# Fitting a nanobody to a bacterial MPN domain

A histidine sits on one of the target's helices, next to a glutamate and ringed by nanobody side chains. That target is the MPN domain of UPF0758 protein Rxyl_1530 from *Rubrobacter xylanophilus*. All structures and outcomes here are computed predictions, untested by experiment.

Target: VISSPADVDGLLRGRIANLDREHFVVVLLNTKNEVIEAPTISVGTLSSSLVHPREVFKPAIRASAASVVLAHNHPSGRVEPSREDREVTGRVAEAGGIIGIEVLDHVIVGEGYFSMKEHGML

Starting nanobody: QVQLVETGGGLVQPGGSLRLSCTASGFTSDNYVDNWVRQAPGKGLEWLSGIDSDGSRIYYADSVKGRFTISRDNAKNTLYLQMNSLQPDDTAVYFCARVYVKSYRDYRQYWGQGTQVTVSS

This is the structural model for those sequences.
Amino acid sequence: VISSPADVDGLLRGRIANLDREHFVVVLLNTKNEVIEAPTISVGTLSSSLVHPREVFKPAIRASAASVVLAHNHPSGRVEPSREDREVTGRVAEAGGIIGIEVLDHVIVGEGYFSMKEHGML
Amino acid sequence: QVQLVETGGGLVQPGGSLRLSCTASGFTSDNYVDNWVRQAPGKGLEWLSGIDSDGSRIYYADSVKGRFTISRDNAKNTLYLQMNSLQPDDTAVYFCARVYVKSYRDYRQYWGQGTQVTVSS
């Protein structure tokens, strides 16, 4: 069950925190906030062409997810979001509102974690 | 009734310093992330810095790292932003925001009314 940003960090830390390239993951949740799956959407420098809403919501729709949480790492280990991180998040969240699959948070995992929800960005 | 009130804004010359305060009242939970956010004239909101309720994690936007310092005094329920080396493009309304995420279905955001900072010669 994913109920808080700390749960997302605990889920993904071992998988992506220390990787040498950016890995963008979408955590797919059912109506009870249980994890359906957490596919990697892209590997490489985060950009709007690599993390397009259709690539995020294709697996979410197929899995009948009720909501999603976005997550990625920075190779440096720093967790503060870039401008690109915030722009991608906004675009994906807007699409989720139209489709009816809410984007609950975007969590950056590394030396600690940063939750956009905890910082008023979502 | 909970409240956040910013003080300490004003007019300052380029290169100068200001210390903003945000006093919290009426809050009963200790598990917050406190944030400073600003809005320049005609611009959107810009997140500047965040700090956990116990001060253990502190984050800065690249635009202010090295010039601004966030801190808190829990005995006074007060959040601070020390702003050094101010320049005209730091002119904005500065807001404090307190965010509590008990869960994704039970979260709260609280915002102050803002304090104006004007940097001009």

Numbering runs sequentially along each chain rather than by an antibody scheme. Each variant is built on the running best nanobody, and its changes carry forward only if it ranks better.

## Around the target's E118 and H119

Q: What does G50A/R57Y do? In CDR2, G50 grazes target H119 and R57 rests on target Y113.

A: Predicted affinity is about the same. A50 still only brushes H119, and Y57 finds no lasting partner. Elsewhere, hydrogen bonds to the target backbone disappear while binder W47 reaches target P81, perhaps in compensation.

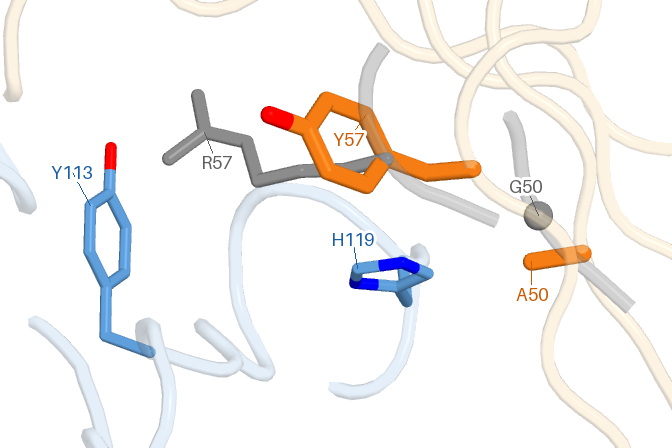
G50A/R57Y near target Y113 and H119, with old side chains gray, new ones orange and target residues blue. Only one of the repeated predictions is pictured each time, with dashes for its possible hydrogen bonds; a bond that most other predictions lack is treated as absent in the text.

Q: How does V99S/R105L fare? In CDR3, V99 lies against target E118, and R105 hydrogen-bonds to the backbone of target T31.

A: It ranks about level with the start. S99 stays against E118 and bonds to its backbone, while L105 merely skims target N33. Binder Y107 gains a bond to the backbone of target K117, so gains and losses may cancel.

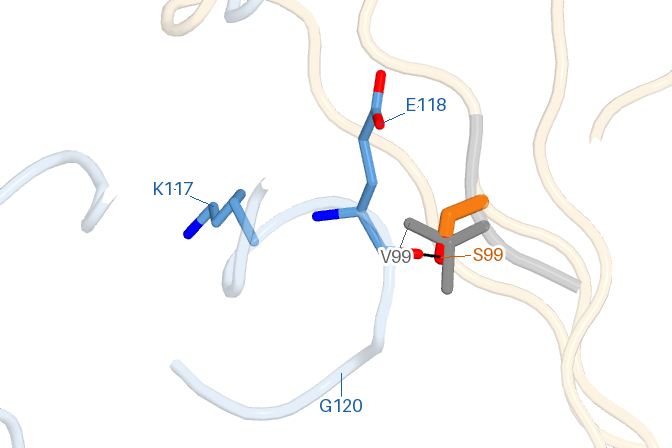
V99S beside target K117, E118 and G120.

Q: What about N35Q/V99K? N35 in CDR1 touches target H119 and bonds to the backbone of target E118, which V99 also contacts.

A: Predicted affinity is far lower. Q35 keeps the same contacts, while K99 leaves E118 for target G120. The longer side chains may fit poorly against this helix, though either change could be responsible.

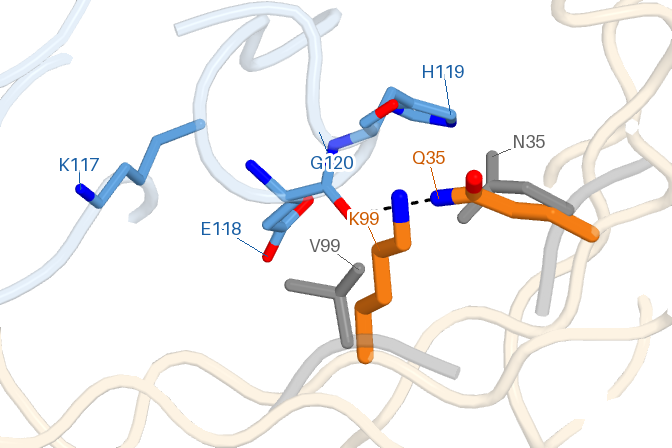
N35Q/V99K with target K117, E118, H119 and G120.

Q: Where does V101W/Q109D land? V101 nestles against target P5, K117 and E118, while Q109 lightly touches target G120 and L122.

A: The ranking hardly moves. W101 retains only E118, and D109 has no stable contact. A new salt bridge between binder R57 and target E118 may help offset the lost packing.

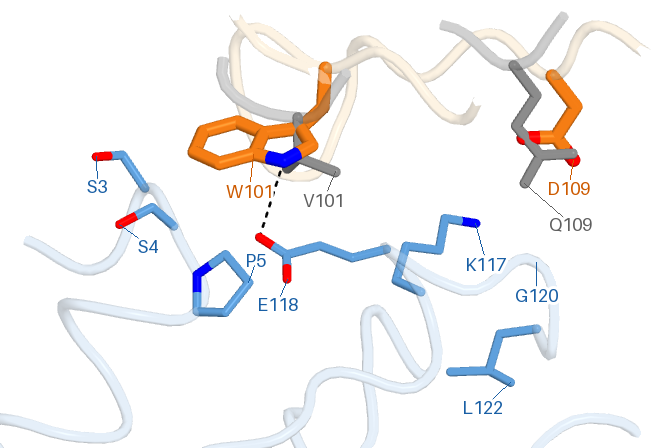
V101W/Q109D with target P5, K117, E118, G120 and L122.

## The CDR2 and CDR3 flanks

Q: What happens with I58R/R105H? I58 just reaches target E80, and R105 bonds to the backbone of target T31.

A: Predicted affinity is essentially unchanged. R58 forms no salt bridge with E80 despite the opposite charges. H105 bonds to target N33, plausibly an even trade.

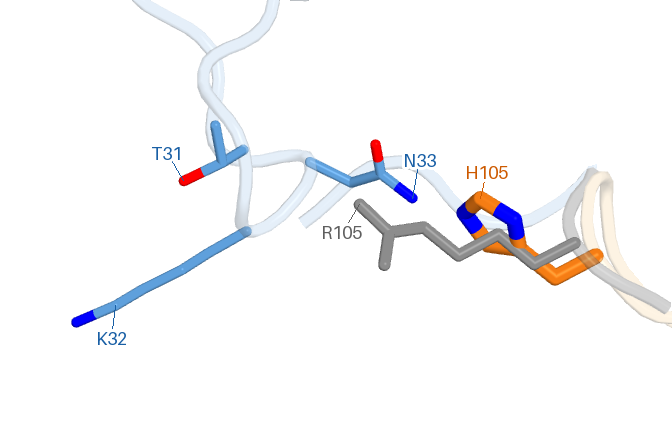
R105H beside target T31, K32 and N33.

Q: And Y59P/S103Y? Y59 covers target V79, E80, F114 and H119 and bonds to the backbone of target Y113. S103 leans on target S3.

A: This ranks about the same as the start. P59 gives up V79 and the hydrogen bond, Y103 stays on S3, and binder R57 pairs with target E118. The tyrosine's bond appears dispensable.

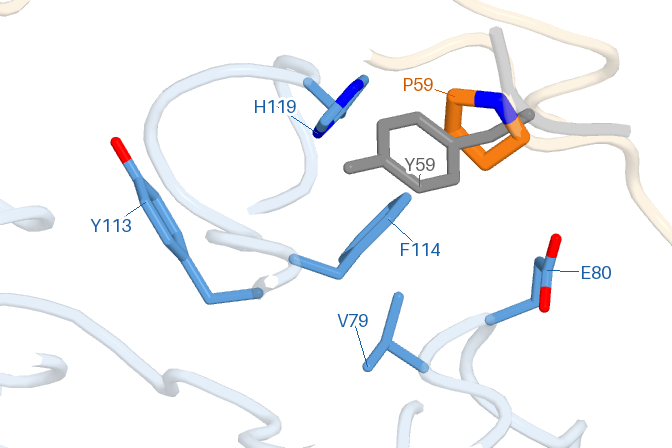
Y59P among target V79, E80, Y113, F114 and H119.

Q: How does Y59F/V101I compare? It removes the hydroxyl from Y59, which bonds to target Y113, and enlarges V101 against target P5, K117 and E118.

A: Predicted affinity is higher, making this the running best. Both positions keep their packing partners, the bond to Y113 goes, and binder R57 forms its salt bridge with E118. A snugger hydrophobic fit is a plausible reason, but neither change can take sole credit.

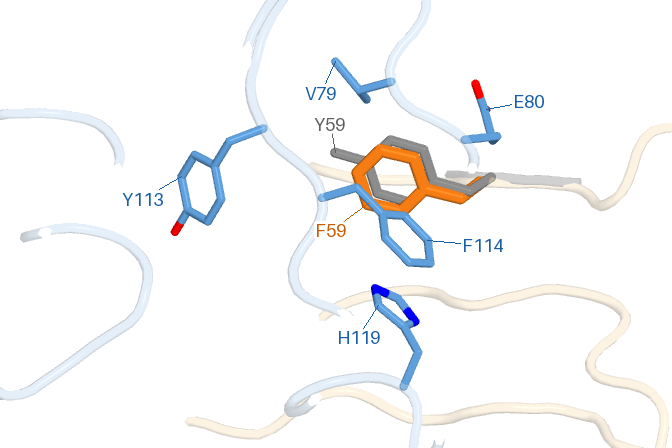
Y59F among target V79, E80, Y113, F114 and H119.

Q: What comes of Y104Q/R105H? Binder Y104 lies among target I2, S3, S4, P5, L104, D105 and K117, bonding to D105 and pairing backbones with S3. R105 bonds to target T31.

A: It ranks far worse, and the nanobody can no longer be placed reliably. Since R105H is tolerated in an earlier variant, suspicion falls on Y104Q. Glutamine can form hydrogen bonds but lacks the ring's broad packing surface.

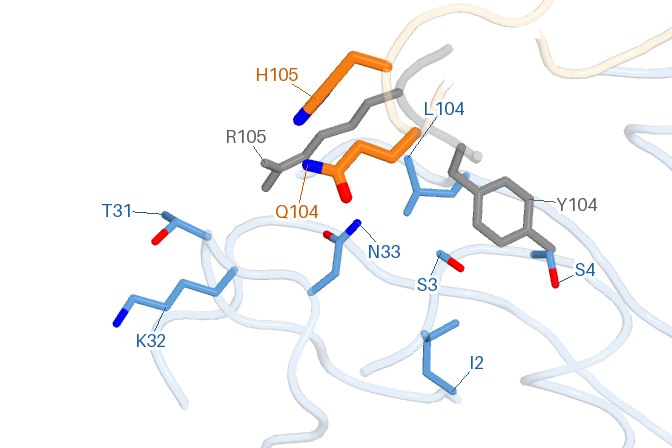
Y104Q/R105H laid onto the earlier design's pose, near target I2, S3, S4, T31, N33 and L104.

## Facing the target's F114 and H119

Q: What is the effect of G50H/F59H? G50 sits at the edge of target H119, and F59 spans target V79, E80, F114 and H119.

A: Predicted affinity is much lower. H50 presses against F114 and H119 and bonds to the latter, while H59 keeps only V79 and E80. A polar ring at 50 may be taking space better filled by phenylalanine from 59.

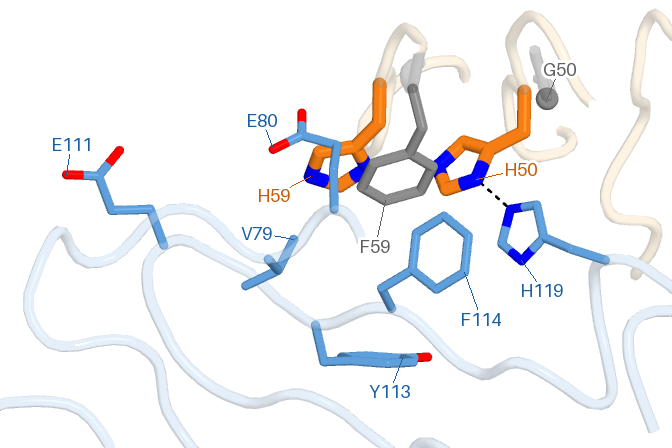
G50H/F59H with target V79, E80, F114 and H119.

Q: How about V33F/G50L? Binder V33 contacts target E118 and H119, and G50 grazes that same histidine.

A: This variant ranks far below the running best. With no trustworthy pose there are no contacts to read, but crowding is a reasonable guess, since both changes add bulk beside H119.

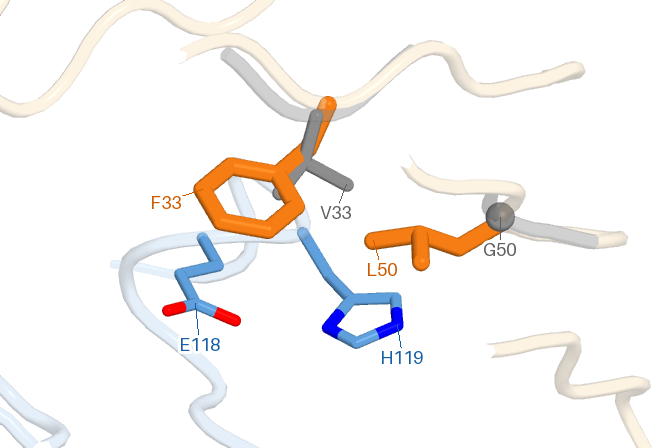
V33F/G50L beside target E118 and H119.

Q: Where does F59Y/R105F rank? F59 occupies the patch around target F114, and R105 bonds to the backbone of target T31.

A: It ranks worse. Y59 regains its bond to target Y113, and F105 settles against target N33 and L104. The hydroxyl may cost more to shield from water than its bond repays, or the lost bond at 105 may matter, though leucine is tolerated there.

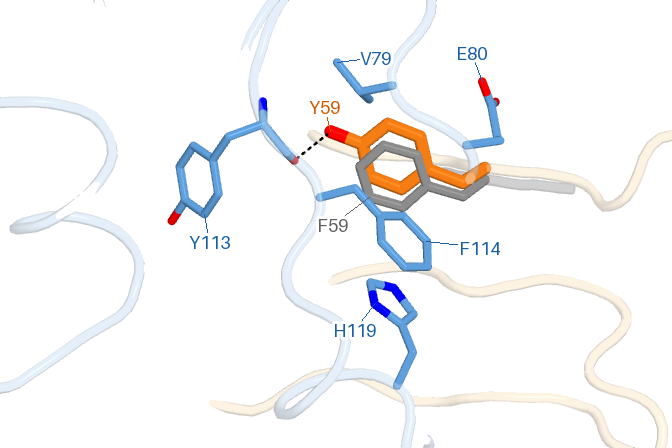
F59Y near target V79, E80, Y113, F114 and H119.

Q: What if the pair is F59Y/I101L? F59 starts on the same patch, and I101 touches target P5, K117 and E118.

A: Predicted affinity holds about steady. Both positions keep their partners, this time without the bond to target Y113. Binder W47 gains a backbone hydrogen bond to target R86, while binder N35, R57 and D62 each lose an interaction, so opposing effects may balance.

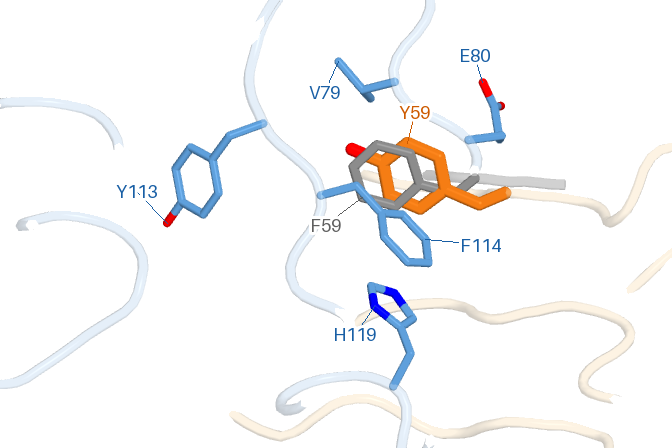
F59Y with target V79, E80, Y113, F114 and H119.

## CDR3 and the target's K117

Q: What does R105Q/Y107F bring? R105 bonds to target T31, while Y107 both rests on and bonds to target K117.

A: There is little difference in rank. Q105 bonds to target N33, and F107 stays against K117 without the hydrogen bond, suggesting that the hydroxyl contributes little.

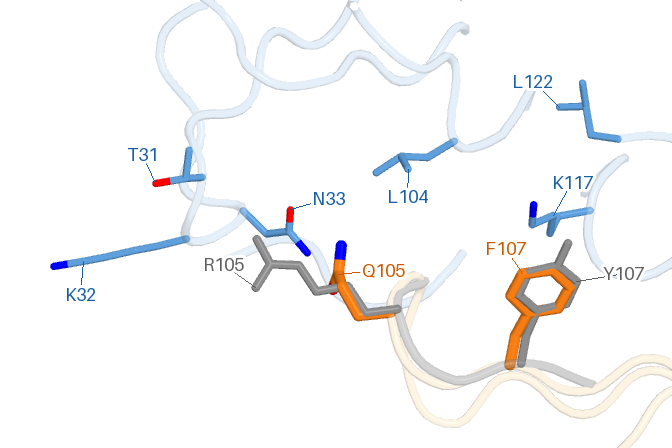
R105Q/Y107F with target T31, N33, L104, K117 and L122.

Q: How does S29Y/I101L do? S29 in CDR1 has no consistent partner, and I101 sits against target P5, K117 and E118.

A: It ranks better and becomes the running best. Y29 makes no stable contact, L101 keeps the same neighbours, and binder N35 loses its bond to E118, so the contacts do not explain the gain. Leucine may fit better, a benefit that F59Y could mask in the earlier pairing, but S29Y may also contribute.

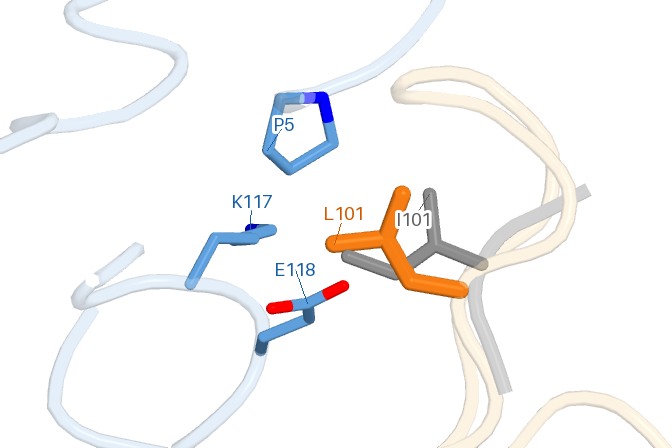
I101L against target P5, K117 and E118.

Q: What follows from Y100I/Y107N? Y100 makes no lasting contact with the target, and Y107 leans on target K117.

A: Predicted affinity is higher, and both changes carry forward. I100 also lacks a steady partner, N107 only brushes K117, and binder Q109 now bonds to the backbone of target L122. Smaller side chains may let CDR3 settle differently, though their separate effects are unknown.

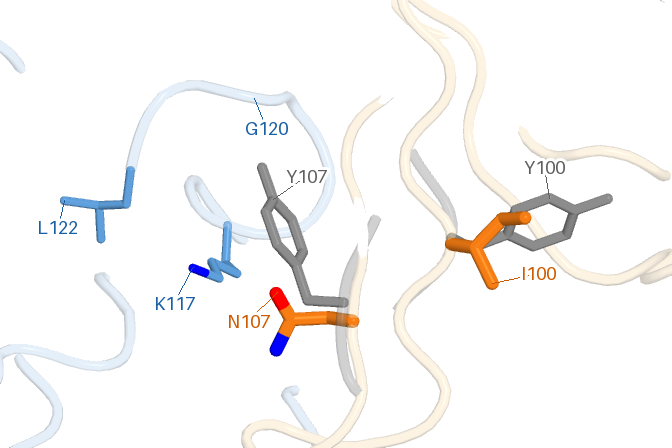
Y100I/Y107N near target K117, G120 and L122.

## The whole interface

The best design overall carries S29Y/Y59F/Y100I/V101L/Y107N and ranks far better than the start, with a confidently predicted interface.

Final nanobody: QVQLVETGGGLVQPGGSLRLSCTASGFTYDNYVDNWVRQAPGKGLEWLSGIDSDGSRIFYADSVKGRFTISRDNAKNTLYLQMNSLQPDDTAVYFCARVILKSYRDNRQYWGQGTQVTVSS

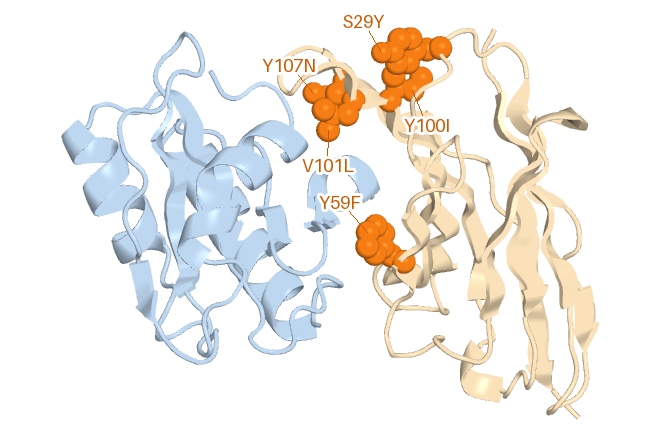
The final complex, with the target pale blue, the binder pale orange and side chains that differ from the start as orange spheres.

The predictions favor a binder that surrounds target E118 and H119 with compact side chains: V33, N35 and valine or serine at 99, with glycine or alanine at 50. Beside them, binder W47 covers target F114, H119 and M121, and R57 pairs with E118, though that arginine appears replaceable.

On the flanks, they favor phenylalanine at 59 against target V79 and F114, and an aliphatic residue such as leucine at 101 against target P5 and K117. Tyrosine at 104 appears to anchor CDR3 between the target's N-terminal loop and D105. Binder position 105 accepts varied side chains, and 100 and 107 need no aromatic ring.

The main things to avoid are losing the ring at binder 104 and adding bulk at 33, 35, 50 or 99 beyond the residues above. Such changes appear only in pairs, but every variant carrying one has far lower predicted affinity.